# Shaping a nanobody against ribosomal protein uS9

The target was small ribosomal subunit protein uS9 from Synechococcus sp.

Target sequence: MTQASSQRAVYWGTGRRKTAVARVRLVPGTGKIIINDRPGDQYLQYQEALLASVKGPLEILGLENSYDILVRAHGGGVHGQADAIKLGVARALCEVDPANRGPLKVEGYLKRDPRAVERKKYGLRKARKAPQYSKR

Starting nanobody: EVQLVESGGGLVQPGRSLTLSCAASGFTDRIKLMGWYRQAPGKQRELVAAILRGKTFYADSVKGRFTISRDNAKNSIYLQMNSLRPEDTALYYCAALLKGEPHHYWGQGTQVTVSS

Folding the sequences together gives this model.
């Protein structure tokens, strides 16, 4: 109770990459990364590139030591999940301060994977009268 | 804790140039990002240009026309705006993000109006 009340600032973002989905929470903290209740470095198999990737959006804003990244991820492989987390972190940062969207967008952190392979079920049976449903 | 003062806005004709200035004072040694944002009537505030750790960022709509620069001795940034268009009309804000702080500091804004 006290922790949730005293922190109050929980910022959510969801990211997707191929079949991977990551629900990200940013909470005030010290830079910890927890994924599916495991330490983030362990979860990402101690791959420094993946760790750097998920921290990237915080690092370009200088917030890497101000928030903990708490993640529920499923689907895909570890690389897909890391990319999904990266997008989720970026989206959560836009909730922290809308002004963050600019730098994040320019650096490419708000681009999601082309939907060619992502969530085919969402796009495939969408009576995609393609031109009419804004695909164009 | 940081104060930002913009200047240089005004009314100009399309195709002309204008230079905006922003001076920072106060707790300036912690500033890691400084930049320019703009807000047109009825629209959300959007990034125009920024400097973060020596790297410059530009919105696609201004790339090639606007140049941001920094004078570290004066704790100031400048926005050189060339080839101005009516769609550049907006209230231009100076912004700063301090190391370890989650929210931007904002100036009061300076109006830029581009019309024939």
């Amino acid at each position: 109770m006290t922790q949730a009340s005293s922190q109050r600032a929980v910022y959510w973002g969801t990211g997707r990459r191929k079949t991977a989905v990551a629900r990200v929470r940013l909470v005030p903290g010290t830079g910890k990364i927890i994924i599916n209740d495991r330490p983030g470095d362990q979860y990402l198999q101690y791959q420094e590139a993946l760790l750097a990737s998920v921290k990237g959006p915080l690092e370009i804003l200088g917030l890497e030591n101000s928030y903990d990244i708490l993640v529920r991820a499923h689907g895909g492989g570890v690389h897909g999940q890391a990319d999904a987390i990266k997008l989720g972190v970026a989206r959560a940062l836009c909730e922290v301060d809308p002004a963050n969207r600019g730098p994040l967008k320019v650096e490419g952190y708000l681009k999601r994977d082309p939907r060619a392979v992502e969530r085919k079920k969402y796009g495939l049976r969408k009576a995609r009268k393609a031109p009419q449903y804004s695909k164009r | 804790e940081v104060q930002l003062v913009e200047s240089g806005g005004g009314l100009v004709q399309p195709g002309r140039s204008l230079t905006l200035s922003c001076a920072a004072s106060g707790f300036t040694d912690r500033i890691k990002l400084m930049g320019w944002y703009r807000q047109a009537p009825g629209k959300q505030r959007e990034l125009v240009a920024a400097i973060l750790r020596g790297k410059t960022f530009y919105a696609d709509s201004v790339k090639g026309r606007f140049t941001i620069s920094r004078d570290n001795a004066k704790n100031s940034i400048y926005l050189q705006m060339n080839s101005l268009r009516p769609e550049d009309t907006a209230l231009y804000y100076c912004a700063a993000l301090l190391k370890g702080e989650p929210h931007h500091y904002w100036g009061q804004g300076t109006q830029v109006t581009v019309s024939s």

Nothing was measured in a lab: every structure and outcome here is a computational prediction.

## The target's I60 to S66 stretch

The first trial made the binder changes K32→F in CDR1 and K99→Y in CDR3 (numbered sequentially, not by an antibody scheme). K32 had rested against target L61 and G62, while K99 had no stable partner. The calculation strongly favored the pair, and this design became the incumbent. F32 also reached target I60, and Y99 lay against target G62 and E64, hydrogen bonding to E64 and N65. The rings probably covered this surface better than flexible lysines, though their contributions were not separated.

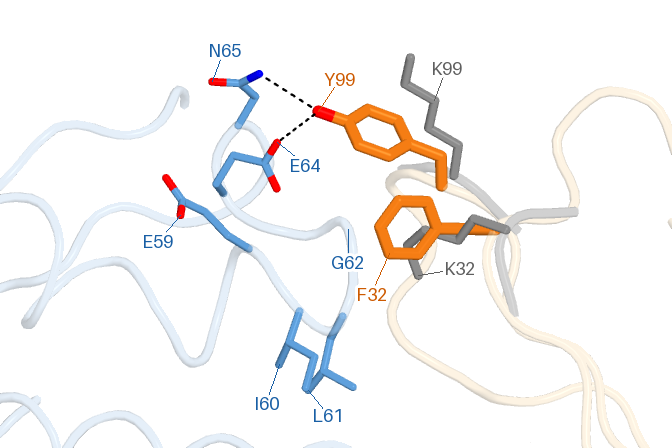
K32→F and K99→Y beside target I60, L61, G62, E64 and N65, with old side chains gray, new ones orange and target residues blue. In every panel, a dashed line is a polar contact in that particular model; the text follows the consensus of the predictions, so the two can differ.

Next came K55→H and G100→T. K55 had formed a salt bridge with target E107, and the backbone of G100 had hydrogen bonded to target G62 and S66. The variant ranked far lower. H55 found no steady partner, T100 only grazed the loop, and Y99 lost its hydrogen bond to target E64. Either the missing charge pair or the disturbed loop could have been responsible.

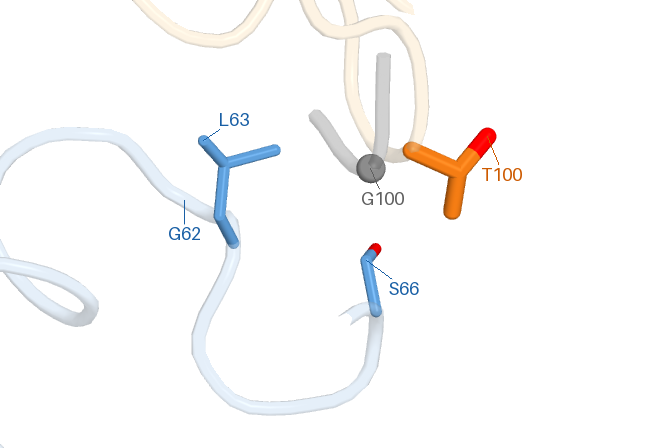
G100→T near target G62, L63 and S66.

## CDR3 and the surface around target V96

H103→N replaced a histidine that leaned on target V96 and hydrogen bonded to its backbone. This change was predicted to impair binding. Asparagine kept the bond but lost the packing, and binder L47 slipped off target P103, suggesting that the ring's bulk was useful in this design.

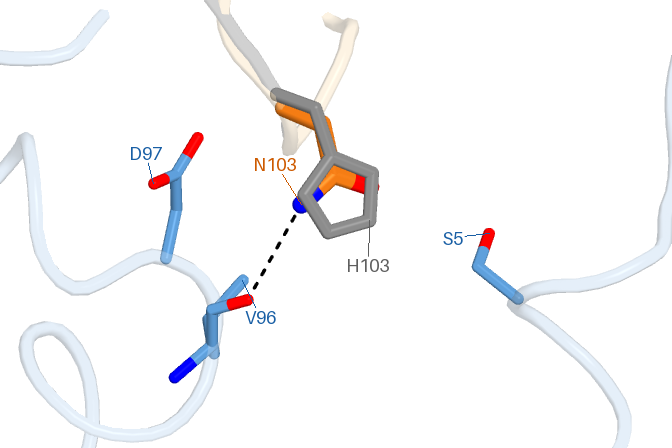
H103→N beside target V96 and D97.

The fourth trial combined L97→N, G100→T and P102→I. L97 had touched target L61, G100 had bonded to target G62 and S66, and P102 had sat against target Y67. The result was a much poorer predicted binder. It could not be placed reliably on the target, so no contacts explain the drop, though an altered CDR3 shape is plausible.

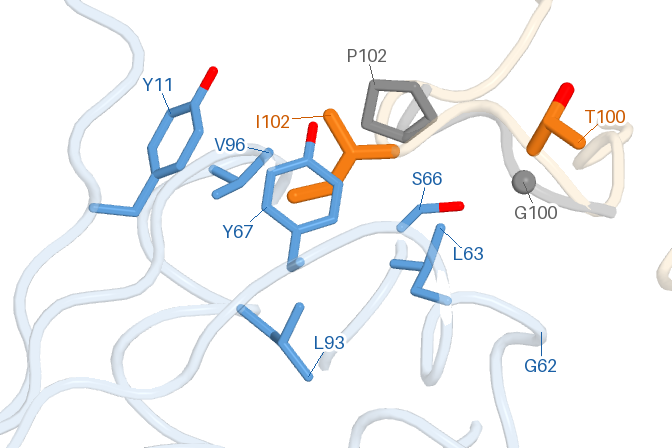
P102→I and G100→T with target G62, L63, S66 and Y67.

Another trial joined the reversion F32→K to H103→N and H104→W. F32 had covered target I60 to G62, H103 had met target V96, and H104 had bonded to target D97 while touching A99 and N100. The modelled interface deteriorated sharply. K32 bonded to the target backbone but left I60, N103 left target V96, and W104 lay on target D97 and A99 with a bond to N100. Binder L97 also lost target L61. Thinner hydrophobic packing may explain the result, but no single change can take the blame.

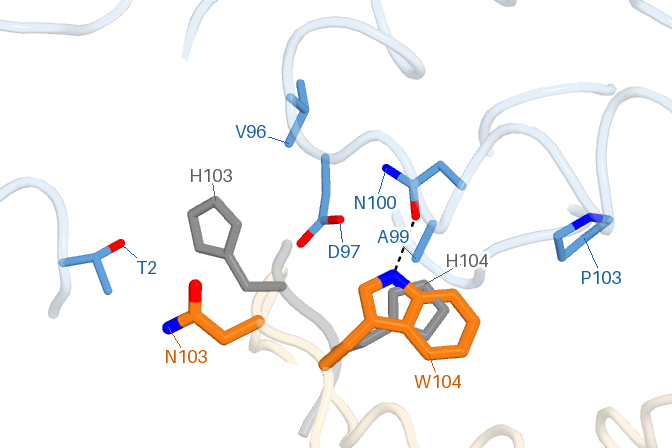
H104→W and H103→N with target V96, D97, A99 and N100.

## CDR2 and the target's helices

F57→Y, E101→F and H103→I were tried together. F57 had rested on target V106 and E107, E101 had skimmed target L63, and H103 had held target V96. The calculation strongly disfavored the set. Y57 added a hydrogen bond to target E107 and F101 stayed peripheral, but I103 lost target V96, and binder L47 and L52 both lost packing. Given the earlier asparagine result, removing H103 probably contributed.

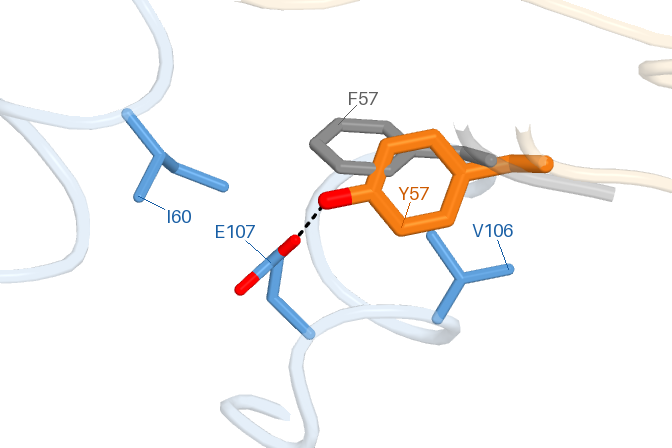
F57→Y near target I60, V106 and E107.

Y58→W enlarged a residue that only brushed target V106. The ranking hardly moved, and the incumbent stayed. Tryptophan made just as little contact, so the extra bulk apparently had nothing to cover.

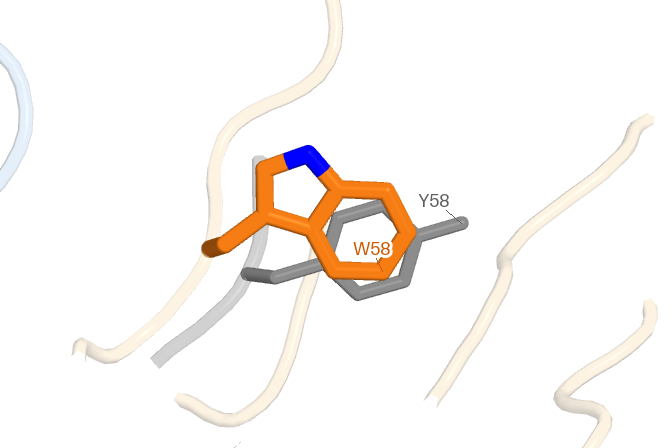
Y58→W, with no target residue close enough to be drawn.

F32→K was then paired with L52→I. Both old residues had touched target I60, with F32 extending over L61 and G62. This design ranked far below the incumbent. K32 kept those neighbors and gained bonds to the target backbone, but I52 shifted to target P103 and Y99 lost target E64 and N65. New polar contacts, including a salt bridge from binder R53 to target E64, seemingly could not repay the disruption.

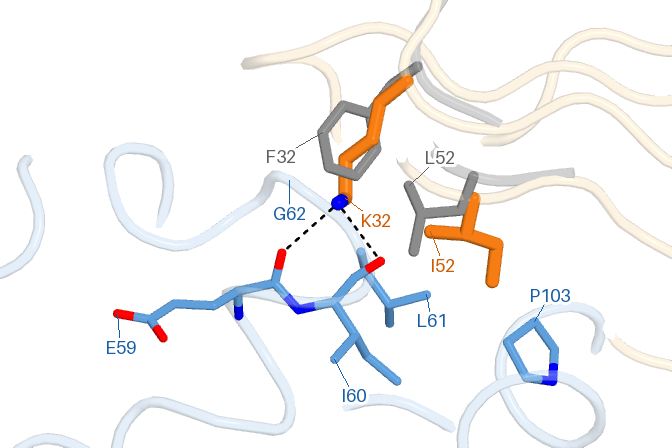
F32→K and L52→I with target E59 to G62 and P103.

## The patches around target P103 and I60

The ninth trial made H104→W alone, replacing the histidine that bonded to target D97 and touched A99 and N100. It was predicted to improve binding and gave a new incumbent. W104 spread across target D97, A99 and P103 and hydrogen bonded to N100, probably because the larger ring could bury more surface while still donating a bond. Binder P102 gained target L63, while H103 came off target V96. The earlier loss with W104 therefore likely arose from its companion changes.

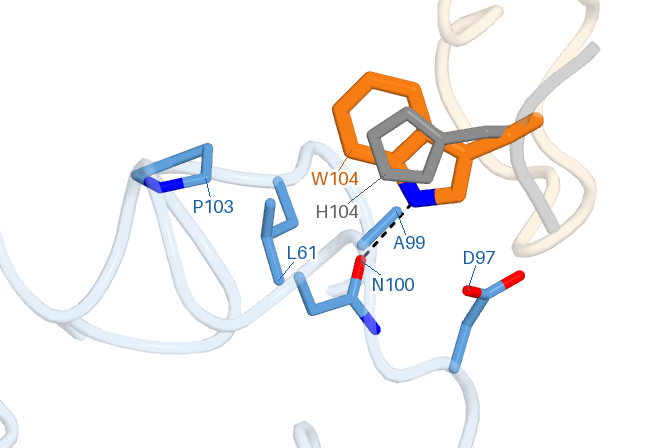
H104→W among target L61, D97, A99, N100 and P103.

F32→Y and W104→F then swapped two rings, one covering target I60 to G62 and the other spanning target D97, A99, N100 and P103. The pair ranked slightly lower. Y32 added a bond to the backbone of target E59. F104 gained a backbone bond to target D97 but lost P103 and the bond to N100, so the smaller ring may account for the dip.

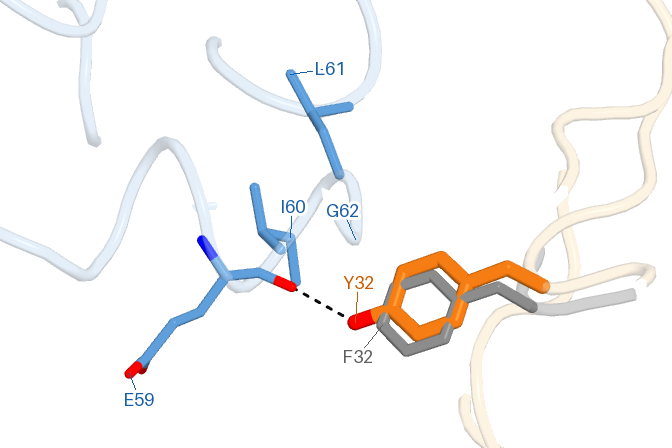
F32→Y beside target E59, I60, L61 and G62.

L33→I, F57→L and H103→N followed. L33 had touched target P103, F57 had lain on target V106 and E107, and H103 no longer had a steady contact. The modelled interface improved slightly, and all three changes entered the incumbent. I33 met target L61, L57 covered target P103 and V106, and N103 remained free. The hydrophobic residues may have fitted better together, and H103 was probably dispensable now that it had left target V96.

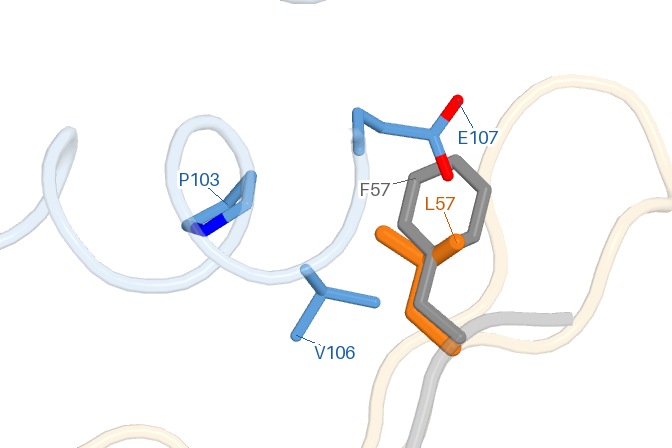
F57→L beside target P103, V106 and E107.

The next trial made T28→I, F32→K and L52→A. T28 had no lasting contact, F32 had covered target I60 to G62, and L52 had touched target I60. The calculation disfavored the combination. I28 stayed unengaged, K32 kept the ring's neighbors and bonded to the backbone of target E59, and A52 scarcely reached target I60. Poorer hydrophobic cover there was a likely cause.

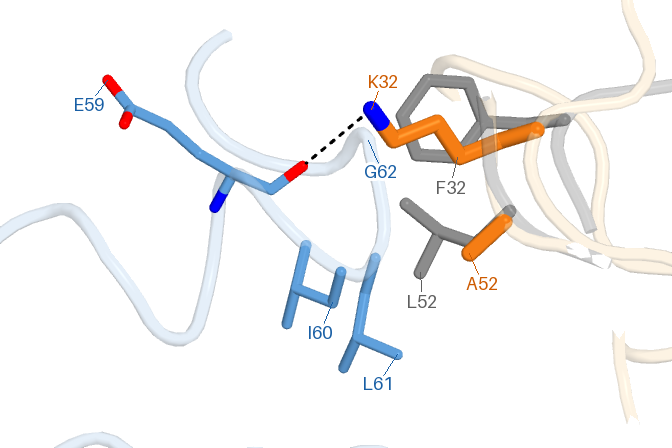
F32→K and L52→A near target E59 to G62.

L52→A was also tested with R53→K and K55→R. L52 had leaned on target I60, R53 had no stable partner, and K55 had paired with target E107. Predicted binding was essentially unchanged, so the incumbent remained. Neither A52 nor K53 held the target, but R55 kept the salt bridge and reached target I60, perhaps filling in for the missing leucine.

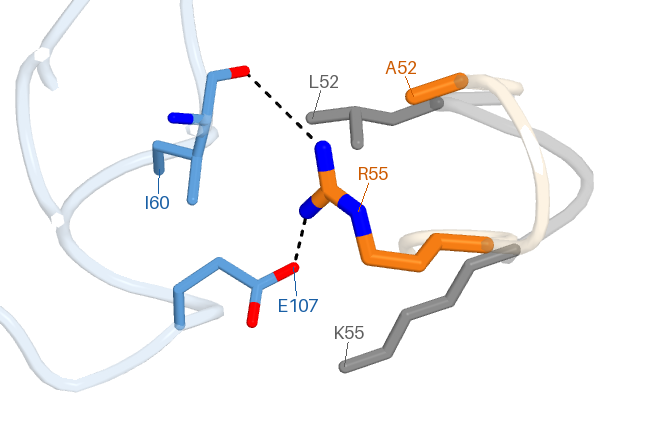
K55→R and L52→A with target I60 and E107.

## The G62 loop and E107 on the target

L52→M, R53→K and G100→Q altered the leucine on target I60, the unengaged arginine and the glycine bonded to target G62 and S66. The design ranked about level and was not kept. M52 still touched target I60, and K53 made only glancing contact. Q100 preserved the backbone bonds and added contacts along target G62 to S66, without evident benefit. Glycine was thus not essential, and threonine's branching near the backbone may have been a problem earlier.

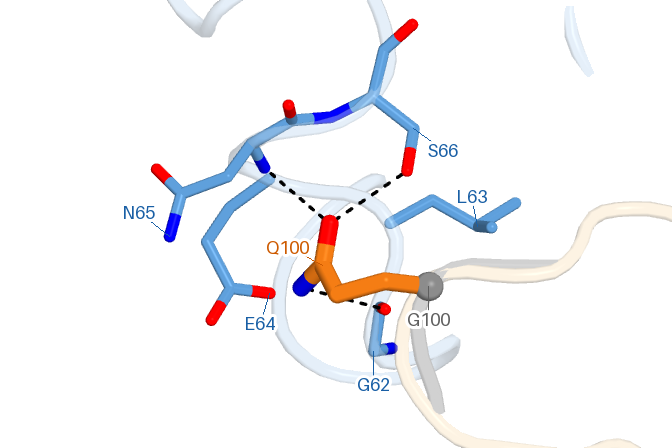
G100→Q along target G62 to S66.

K55→S, L57→R and W104→F changed the partner of target E107, the leucine on target P103 and V106, and the ring over target D97, A99 and P103. Together they were predicted to impair binding severely. No trustworthy pose emerged, leaving the cause uncertain. Removing a salt bridge while putting a charge on a hydrophobic patch could have been costly.

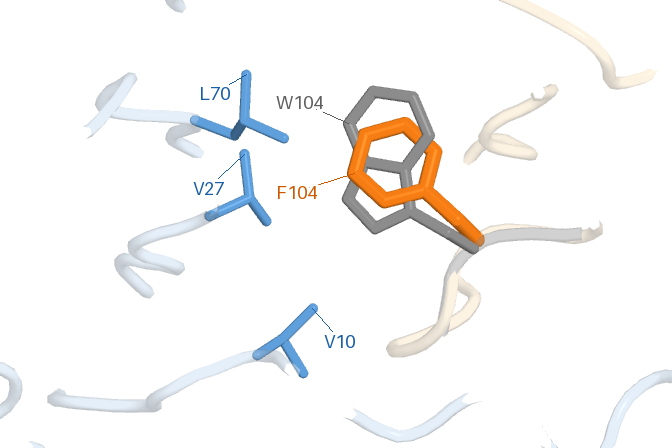
W104→F, with the old binder laid onto the new pose, near target V10, V27 and L70.

K55→R alone replaced the lysine paired with target E107. The calculation had no real preference, and lysine stayed. Arginine formed the same salt bridge, suggesting that the positive charge mattered more than which residue supplied it.

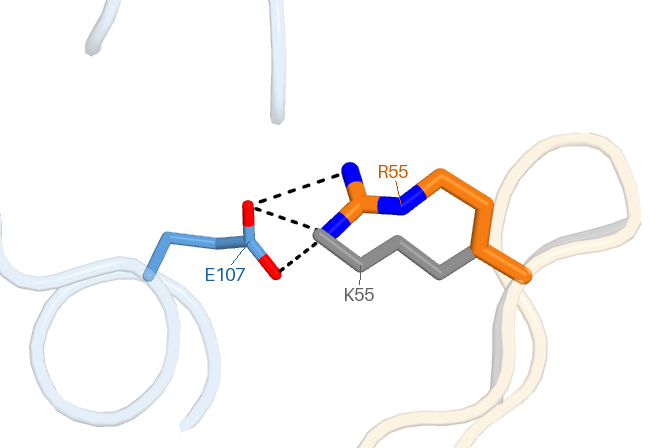
K55→R beside target E107.

L97→W enlarged a side chain resting on target L61. The variant was neither a better nor a poorer predicted binder, and it was not adopted. W97 kept that contact, bonded to the L61 backbone and reached target L63 and N100. There was apparently room for the ring, though the contacts do not explain why it brought no gain.

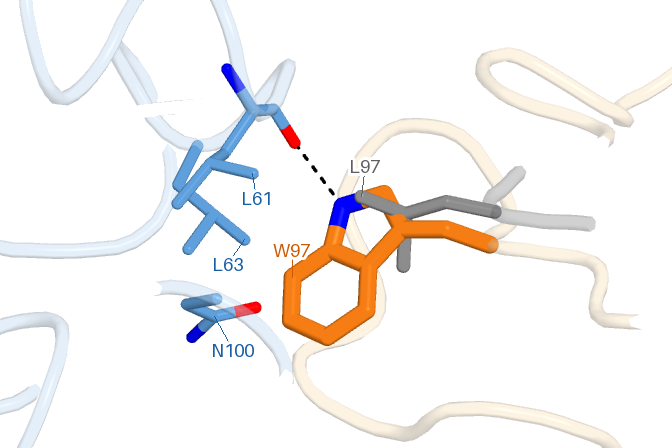
L97→W among target L61, L63 and N100.

## The whole interface

The best design came from the eleventh trial and ranked far above the start, with a confidently predicted interface. It carried K32→F, L33→I, F57→L, K99→Y, H103→N and H104→W.

Final nanobody: EVQLVESGGGLVQPGRSLTLSCAASGFTDRIFIMGWYRQAPGKQRELVAAILRGKTLYADSVKGRFTISRDNAKNSIYLQMNSLRPEDTALYYCAALLYGEPNWYWGQGTQVTVSS

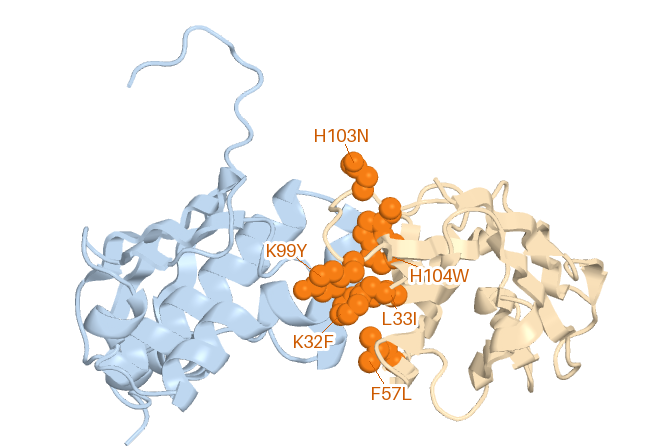
The final complex, with the target pale blue, the binder pale orange and side chains that differ from the start as orange spheres.

The predictions favor aromatic binder residues at three sites: phenylalanine at 32 over target I60 to G62, tyrosine at 99 against target G62 and E64, and tryptophan at 104 across target D97, A99 and P103. Only the tryptophan's benefit was isolated. They also favor a positive charge at 55 facing target E107, hydrophobic side chains at 33, 57 and 97, and a residue at 100 that preserves the backbone bonds to target G62 and S66. Binder L52 and P102 add packing, as do the untested framework residues Y37, L47 and W106.

The changes to avoid, each seen only in combinations, are lysine at 32, threonine at 100, loss of the charge at 55, and polar or charged replacements at 57 and 97. Extra contacts alone did not reliably improve predicted binding.